A nanobody against the FAD assembly factor SdhE

How does a small protein grip a surface that is partly greasy and partly charged? Our site, on SdhE from Alphaproteobacteria, sets hydrocarbon side chains beside arginines and glutamines, across helices and a nearby loop. A binder has to cover the first kind without stranding the second away from water.

The target sequence is: MTVIPDSPDVVLRPKQKAVLFRAMRRTMSEVERIMQRFIAQELVHMDDVACDRFSELLNQSDADLWDWLTGIKTPPVSVNREDLHRLERYRRE

The starting nanobody is: DVQLVESGGGLVQPGGSLRLSCAASESSFSGYLVAWYRQGPGEQRELVAVILGLNAKYYADSVKGRFTISRDNAKNMVYLLMSNLRPEDTAVYYCNRESYNPWGQGTQVTVSS

Folding the sequences together gives this model.
């Protein structure tokens, strides 16, 4: 019986590594947990355009991100609503 | 509620090797982000290595080329193989899954001649 590996190891591209580095270094634990859940499921599938777009969310303060993710404040029009909604799905609870 | 248990630490000479293990008590590591951190005396806990799905890996610059993170889904284990150890690698090492789980007790690595 021949065992066929599912896939070779994925090598993260520079933009994926940059996203991971910033997502792992949040100052609010609630935001850090959401970010880690997101990158655990999404990062390996993100192309450079998606990485650049998500980096705009990573540029935001954790306090602002939390207020938007919890609905305390409405995000400004400059914030990509689709990316924010995708991130919110990982809030769990 | 998942308890992660670190093991495999010890006292080694500079240039030596150790393999640390991270076991989950009740759930799979498959599909989760798992990270190793370390905390030296009087220092903040710092990220050492990360493993994601499809075995994608990330290493802190201070350990790149010397440490290897890996996952064995059949045994539900994550490992950190540490090679060419230096005194500055002395720390308590912790594993964590998606940062929410309570930190374990860690495993002490001491690199001293």
């Amino acid at each position: 019986m021949t065992v066929i590996p599912d896939s070779p190891d994925v090598v993260l591209r520079p933009k994926q590594k940059a996203v991971l580095f910033r997502a792992m270094r949040r100052t609010m634990s609630e935001v850090e947990r959401i970010m880690q859940r997101f990158i655990a499921q999404e990062l390996v599938h993100m192309d450079d355009v998606a990485c650049d777009r998500f980096s705009e969310l990573l540029n935001q303060s954790d306090a602002d991100l939390w207020d938007w993710l919890t609905g305390i404040k409405t995000p400004p029009v400059s914030v990509n609503r689709e990316d924010l909604h995708r991130l919110e799905r990982y809030r769990r609870e | 509620d998942v308890q992660l248990v670190e093991s495999g630490g010890g006292l080694v000479q500079p240039g030596g090797s150790l393999r640390l293990s991270c076991a989950a008590s009740e759930s799979s590591f498959s599909g989760y982000l798992v990270a190793w951190y370390r905390q030296g005396p009087g220092e903040q806990r710092e990220l050492v290595a990360v493993i994601l799905g499809l075995n994608a890996k990330y290493y802190a610059d201070s350990v790149k080329g010397r440490f290897t993170i890996s996952r064995d889904n059949a045994k539900n284990m994550v490992y950190l193989l540490m090679s060419n150890l230096r005194p500055e690698d002395t720390a308590v090492y912790y594993c964590n899954r998606e940062s929410y789980n309570p930190w374990g007790q860690g495993t002490q690595v001491t690199v001293s001649s």

Numbering runs sequentially along each chain, not by an antibody scheme. All structures and binding changes here are computed, not measured. Each round edits the best binder so far, which we call the reference.

We begin with Y32E/L33F in CDR1. Tyr32 grazes the target's Ala40, while Leu33 nestles against its Met24, Gln36, Ile39 and Ala40. Provided these edits are present, the binder's hold is predicted to loosen greatly. Phe33 keeps those neighbours and Glu32 finds no lasting partner, but the backbone hydrogen bond from Gly31 to the target's Gln41 disappears. Perhaps the bulkier ring displaces the loop.

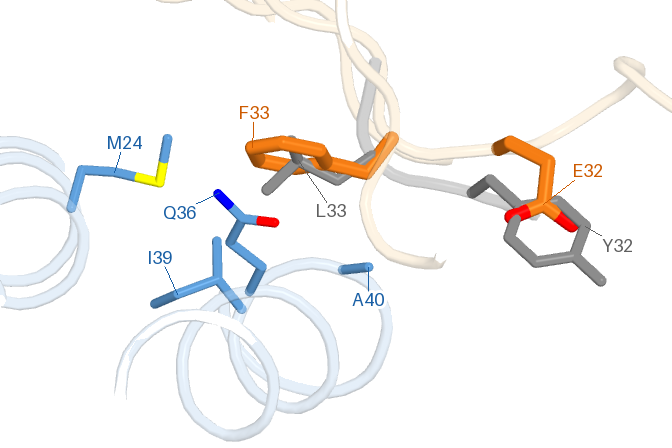
Y32E/L33F beside target Met24, Gln36, Ile39 and Ala40, with old side chains gray, new ones orange and target residues blue. These views use one predicted model apiece and draw its polar contacts as dashes; the text counts only contacts that most of the models share.

Next is Y32K/S99G, changing the same tyrosine along with Ser99 of CDR3, whose backbone hydrogen-bonds to the target's Gln36. The model says this variant probably binds more strongly, and it becomes the reference. Gly99 keeps the bond, Lys32 makes no steady contact, and Leu52 now reaches the target's Ala40. Glycine may let the loop settle, though either edit could be responsible.

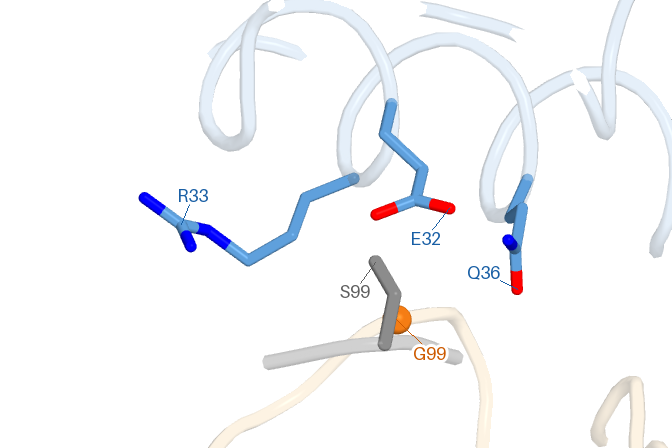
S99G near target Glu32, Arg33 and Gln36.

L33I/N101Y revisits Leu33 and replaces Asn101, which brushes the target's Arg33. Binding-wise, the variant is predicted to be badly impaired. Tyr101 finds the target's Ser29, but Ile33 misses its Ile39, and Glu98 leaves its Arg37. Isoleucine branches closer to the backbone than leucine, which may suit this spot less well.

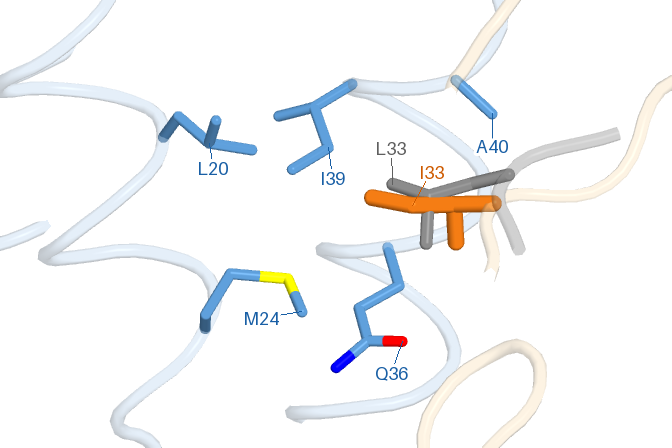
L33I among target Met24, Gln36, Ile39 and Ala40.

Now take N55G/E98D. Asn55, in CDR2, hydrogen-bonds to the target's Asp9 and the backbones of its Ser7 and Val10, while Glu98 leans on its Arg37. With these edits, the hold is expected to loosen sharply. The model cannot place the binder reliably, so we can only suspect that removing asparagine's polar group and shortening the acid weakens separate footholds.

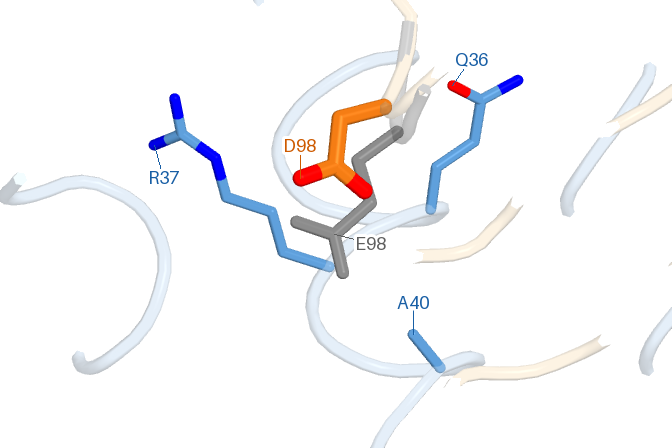
E98D near target Gln36, Arg37 and Ala40.

A35L/N55R changes that asparagine again, together with Ala35, which lies at the fringe of the target's Met24. This variant probably binds far less strongly, by the calculation. Again no trustworthy pose emerges. Arginine might seem a natural partner for the target's Asp9, but it may be too long to replace asparagine's close hydrogen bonds, or Leu35 may crowd the binder.

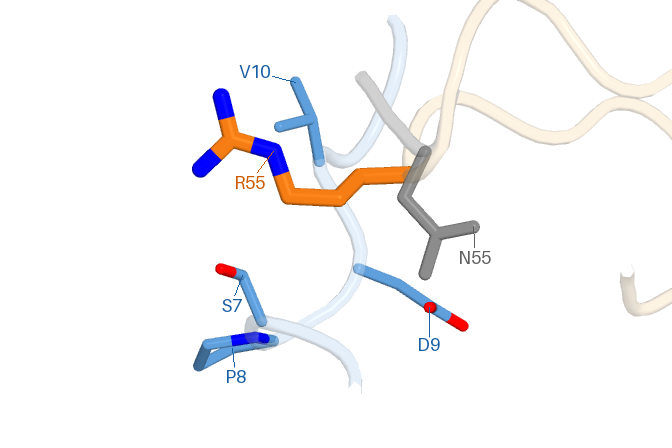
N55R beside target Ser7, Pro8, Asp9 and Val10.

L33I/Y100R pairs the Leu33 edit with one at Tyr100, which lies against the target's Arg33 and Arg37 and hydrogen-bonds to the latter. Predicted binding is impaired. This time Ile33 keeps all of leucine's partners, and Glu98 gains a salt bridge to the target's Arg37. Arg100, however, puts positive charge beside the target's Arg33, a plausible cost.

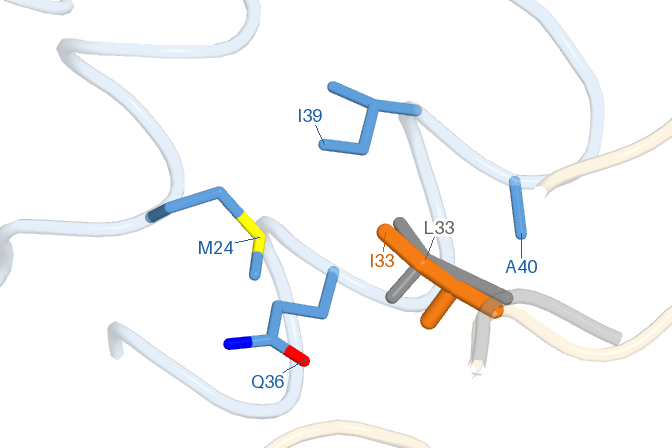
L33I with target Met24, Gln36, Ile39 and Ala40.

V50M/Y100W enlarges both Tyr100 and Val50, which touches the target's Leu20. Provided both are present, the modelled hold slackens drastically. There is no dependable structure to inspect. Either larger side chain might fit poorly, and we cannot say which.

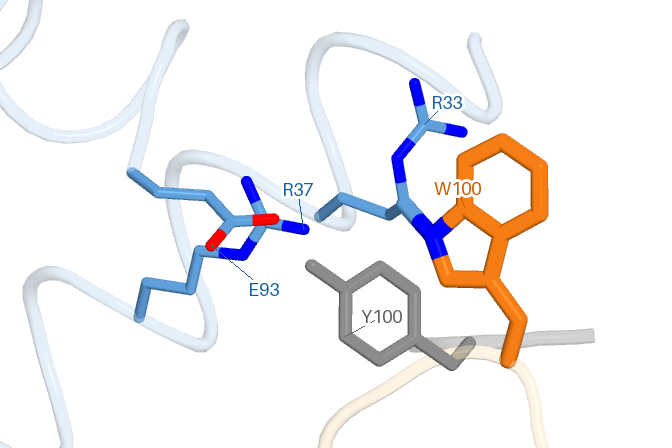
Y100W near target Arg33, Arg37 and Glu93.

In A56L/G99R, we replace Ala56, which meets the target's Val10 and Leu12, and Gly99, with its backbone bond to the target's Gln36. The variant is expected to bind much less strongly. Leu56 adds the target's Val44 and Arg99 forms a salt bridge with its Glu32, yet the hydrogen bonds from positions 99 and 100 vanish. The new contacts may come at the price of a snug fit.

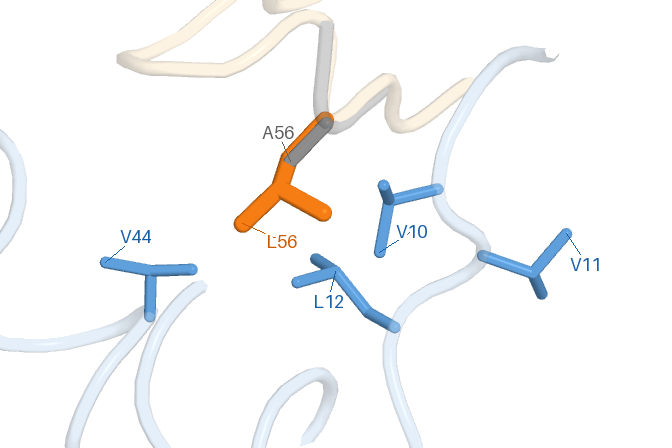
A56L among target Val10, Val11, Leu12 and Val44.

L54M is a single edit to a CDR2 leucine that has no persistent target contact in this reference. Binding-wise, the prediction is essentially unchanged, and we keep leucine. Methionine finds no regular partner either, so this side chain probably contributes little.

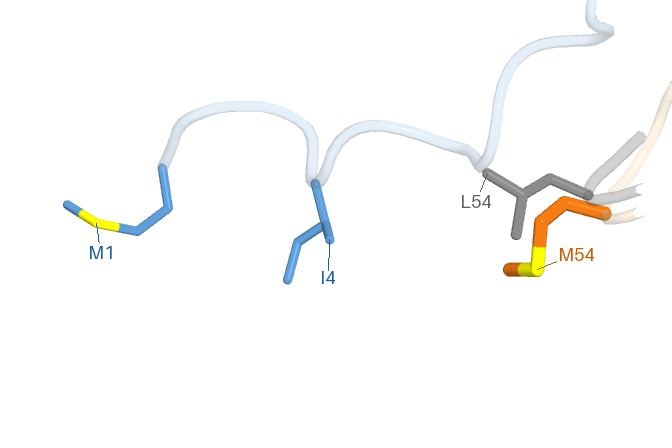
L54M near target Met1 and Ile4.

E98D/N101D puts aspartates in place of Glu98, against the target's Arg37, and Asn101, at the edge of its Arg33. With this pair, the hold is predicted to loosen. Asp98 only skims the surface, Asp101 has no stable contact, and Tyr100 loses its hydrogen bond. Negative charge near arginines seems insufficient when it cannot reach them.

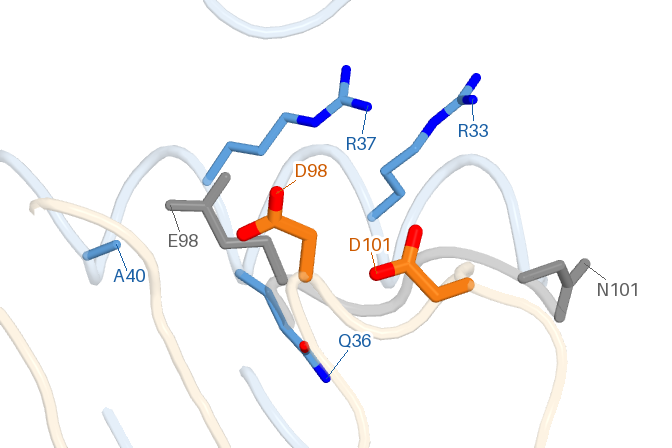
E98D/N101D near target Arg33, Gln36, Arg37 and Ala40.

E98A acts alone on the glutamate that rests against the target's Arg37. The variant probably binds far less strongly, according to the model. Ala98 touches the target's Gln36 instead, and Gly31 loses its bond to the target's Gln41. Here we can blame one edit, and infer that glutamate's length, its charge or both help seat the binder.

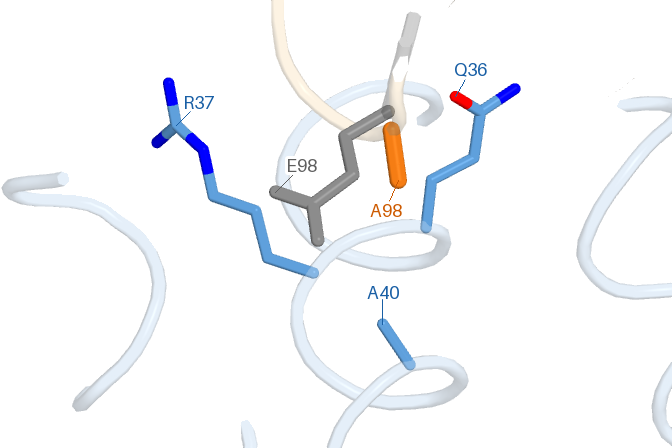
E98A beside target Gln36, Arg37 and Ala40.

Y58L/E98D shortens that glutamate and replaces Tyr58, whose ring covers the target's Lys17, Leu20 and Phe21. Computed binding is impaired. Both new residues keep the old partners, but Leu52 slips off the target's Ala40 and Tyr100 loses its hydrogen bond. Smaller side chains may support the surrounding interface less well.

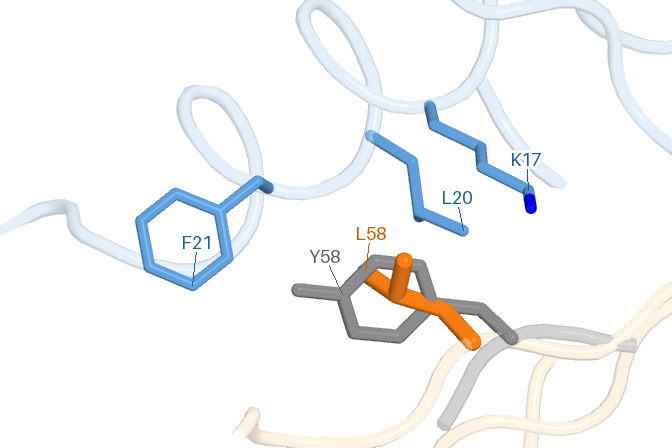
Y58L against target Lys17, Leu20 and Phe21.

Y58A/E98Q strips away the same ring and neutralizes the same acid. Provided these edits are present, the hold should loosen, the model predicts. Both replacements make only glancing contact, and Gly31's bond goes. Leu47 and Leu52 pick up the target's Phe21 and Ile39, respectively, apparently without making up the loss.

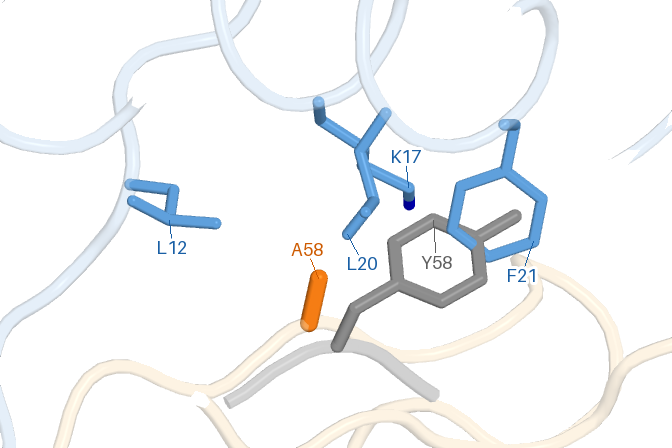
Y58A near target Leu12, Lys17, Leu20 and Phe21.

L52I/G53I changes neighbours in CDR2, where Leu52 contacts the target's Ala40 and Leu43, and Gly53 just reaches its Ala40. This variant is predicted to bind more strongly and becomes the reference. Ile52 adds the target's Val44, Ile53 lies against its Gln41 and Val44, and Glu98 gains its Gln36. Covering more greasy helix surface plausibly outweighs the loss of Tyr100's hydrogen bond, though the edits are not tested separately.

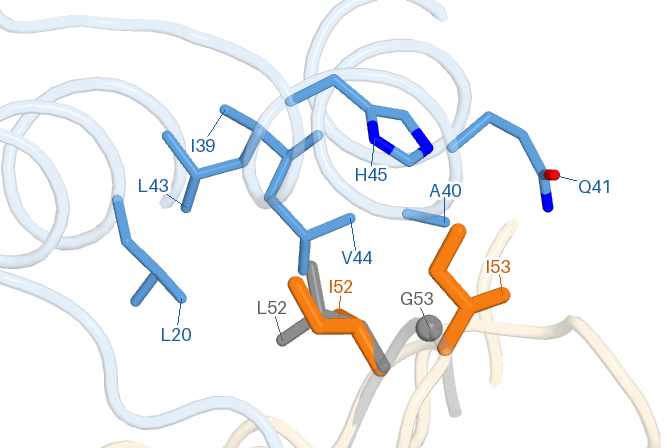
L52I/G53I along target Ile39, Ala40, Gln41, Leu43 and Val44.

Y100E replaces a tyrosine that by now has no steady contact with the target. Binding-wise, the variant is predicted to be improved, and we carry it forward. Glu100 has no steady partner either, and Glu98 lets go of the target's Gln36, so contacts do not explain the gain. Longer-range attraction to the target's arginines is one possibility.

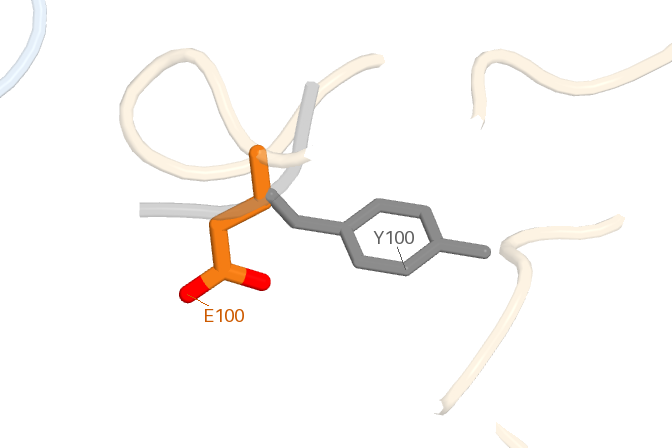
Y100E, with no target residue close enough to draw.

A56T/Y58L alters Ala56, against the target's Val10 and Leu12, and Tyr58, over its Lys17, Leu20 and Phe21. With both edits, the hold is expected to loosen severely. The model settles on no convincing arrangement. Threonine may be too bulky or polar for alanine's niche, compounding the removal of the ring.

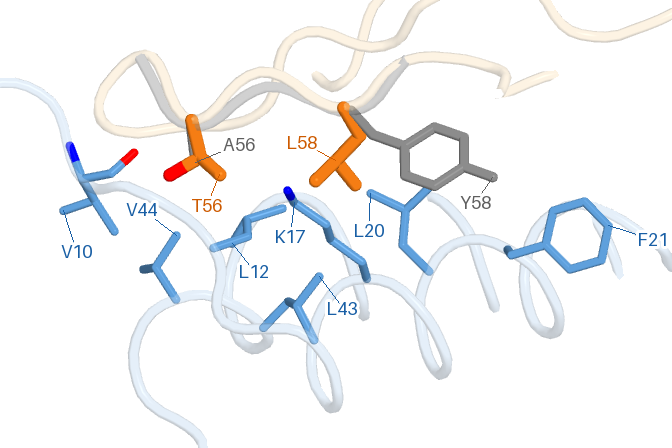
A56T/Y58L laid onto the earlier design's pose, near target Val10, Leu12, Lys17, Leu20 and Phe21.

L33M changes only the leucine set among the target's Met24, Gln36, Ile39 and Ala40. The variant probably binds far less strongly, as modelled. The binder shifts, Met33 retains only Met24 and Gln36 of those partners, and Tyr58 loses the target's Phe21. Since variants with phenylalanine or isoleucine also fare poorly, leucine's particular shape seems to matter.

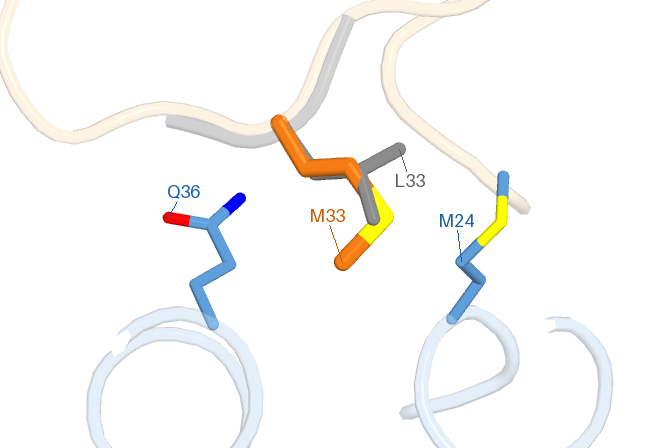
L33M near target Met24 and Gln36, with the old binder laid onto the new pose.

The best design overall carries Y32K/L52I/G53I/S99G/Y100E. It is predicted to bind far better than the start, with a confidently modelled interface.

Its sequence is: DVQLVESGGGLVQPGGSLRLSCAASESSFSGKLVAWYRQGPGEQRELVAVIIILNAKYYADSVKGRFTISRDNAKNMVYLLMSNLRPEDTAVYYCNREGENPWGQGTQVTVSS

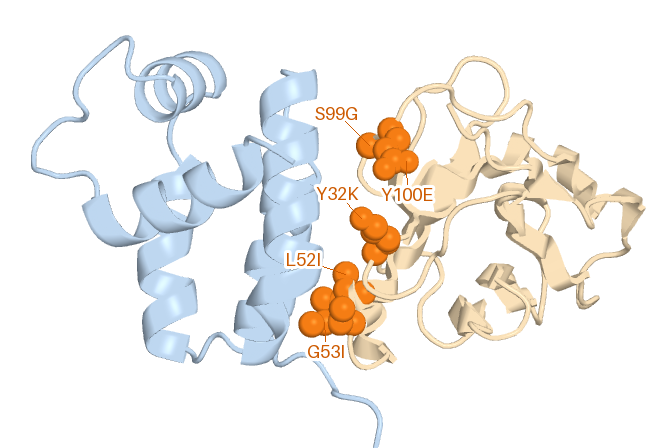
The final complex, with the target pale blue, the binder pale orange and side chains that differ from the start as orange spheres.

So what does this target want? The predictions favor a closely fitted hydrophobic centre: leucine at binder position 33, and isoleucines at 52 and 53 over the target's helix from Ile39 to Val44. Beside them, the binder's Leu47, Val50 and aromatic Tyr58 cover the patch formed by the target's Leu20, Phe21 and Met24. Along the target's loop, the models favor a small residue at 56 and asparagine at 55 to hydrogen-bond with Asp9, though both are tested only in paired edits.

At the polar rim, they favor a full-length glutamate at 98 against the target's Arg37, another glutamate at 100, and intact backbone bonds from the binder's Gly31 and Gly99 to the target's Gln41 and Gln36. They argue against reshaping Leu33 or trimming Glu98 and, less directly, against shrinking Tyr58, putting arginine at 99 or 100, or adding bulk that gains a contact while disturbing those already there.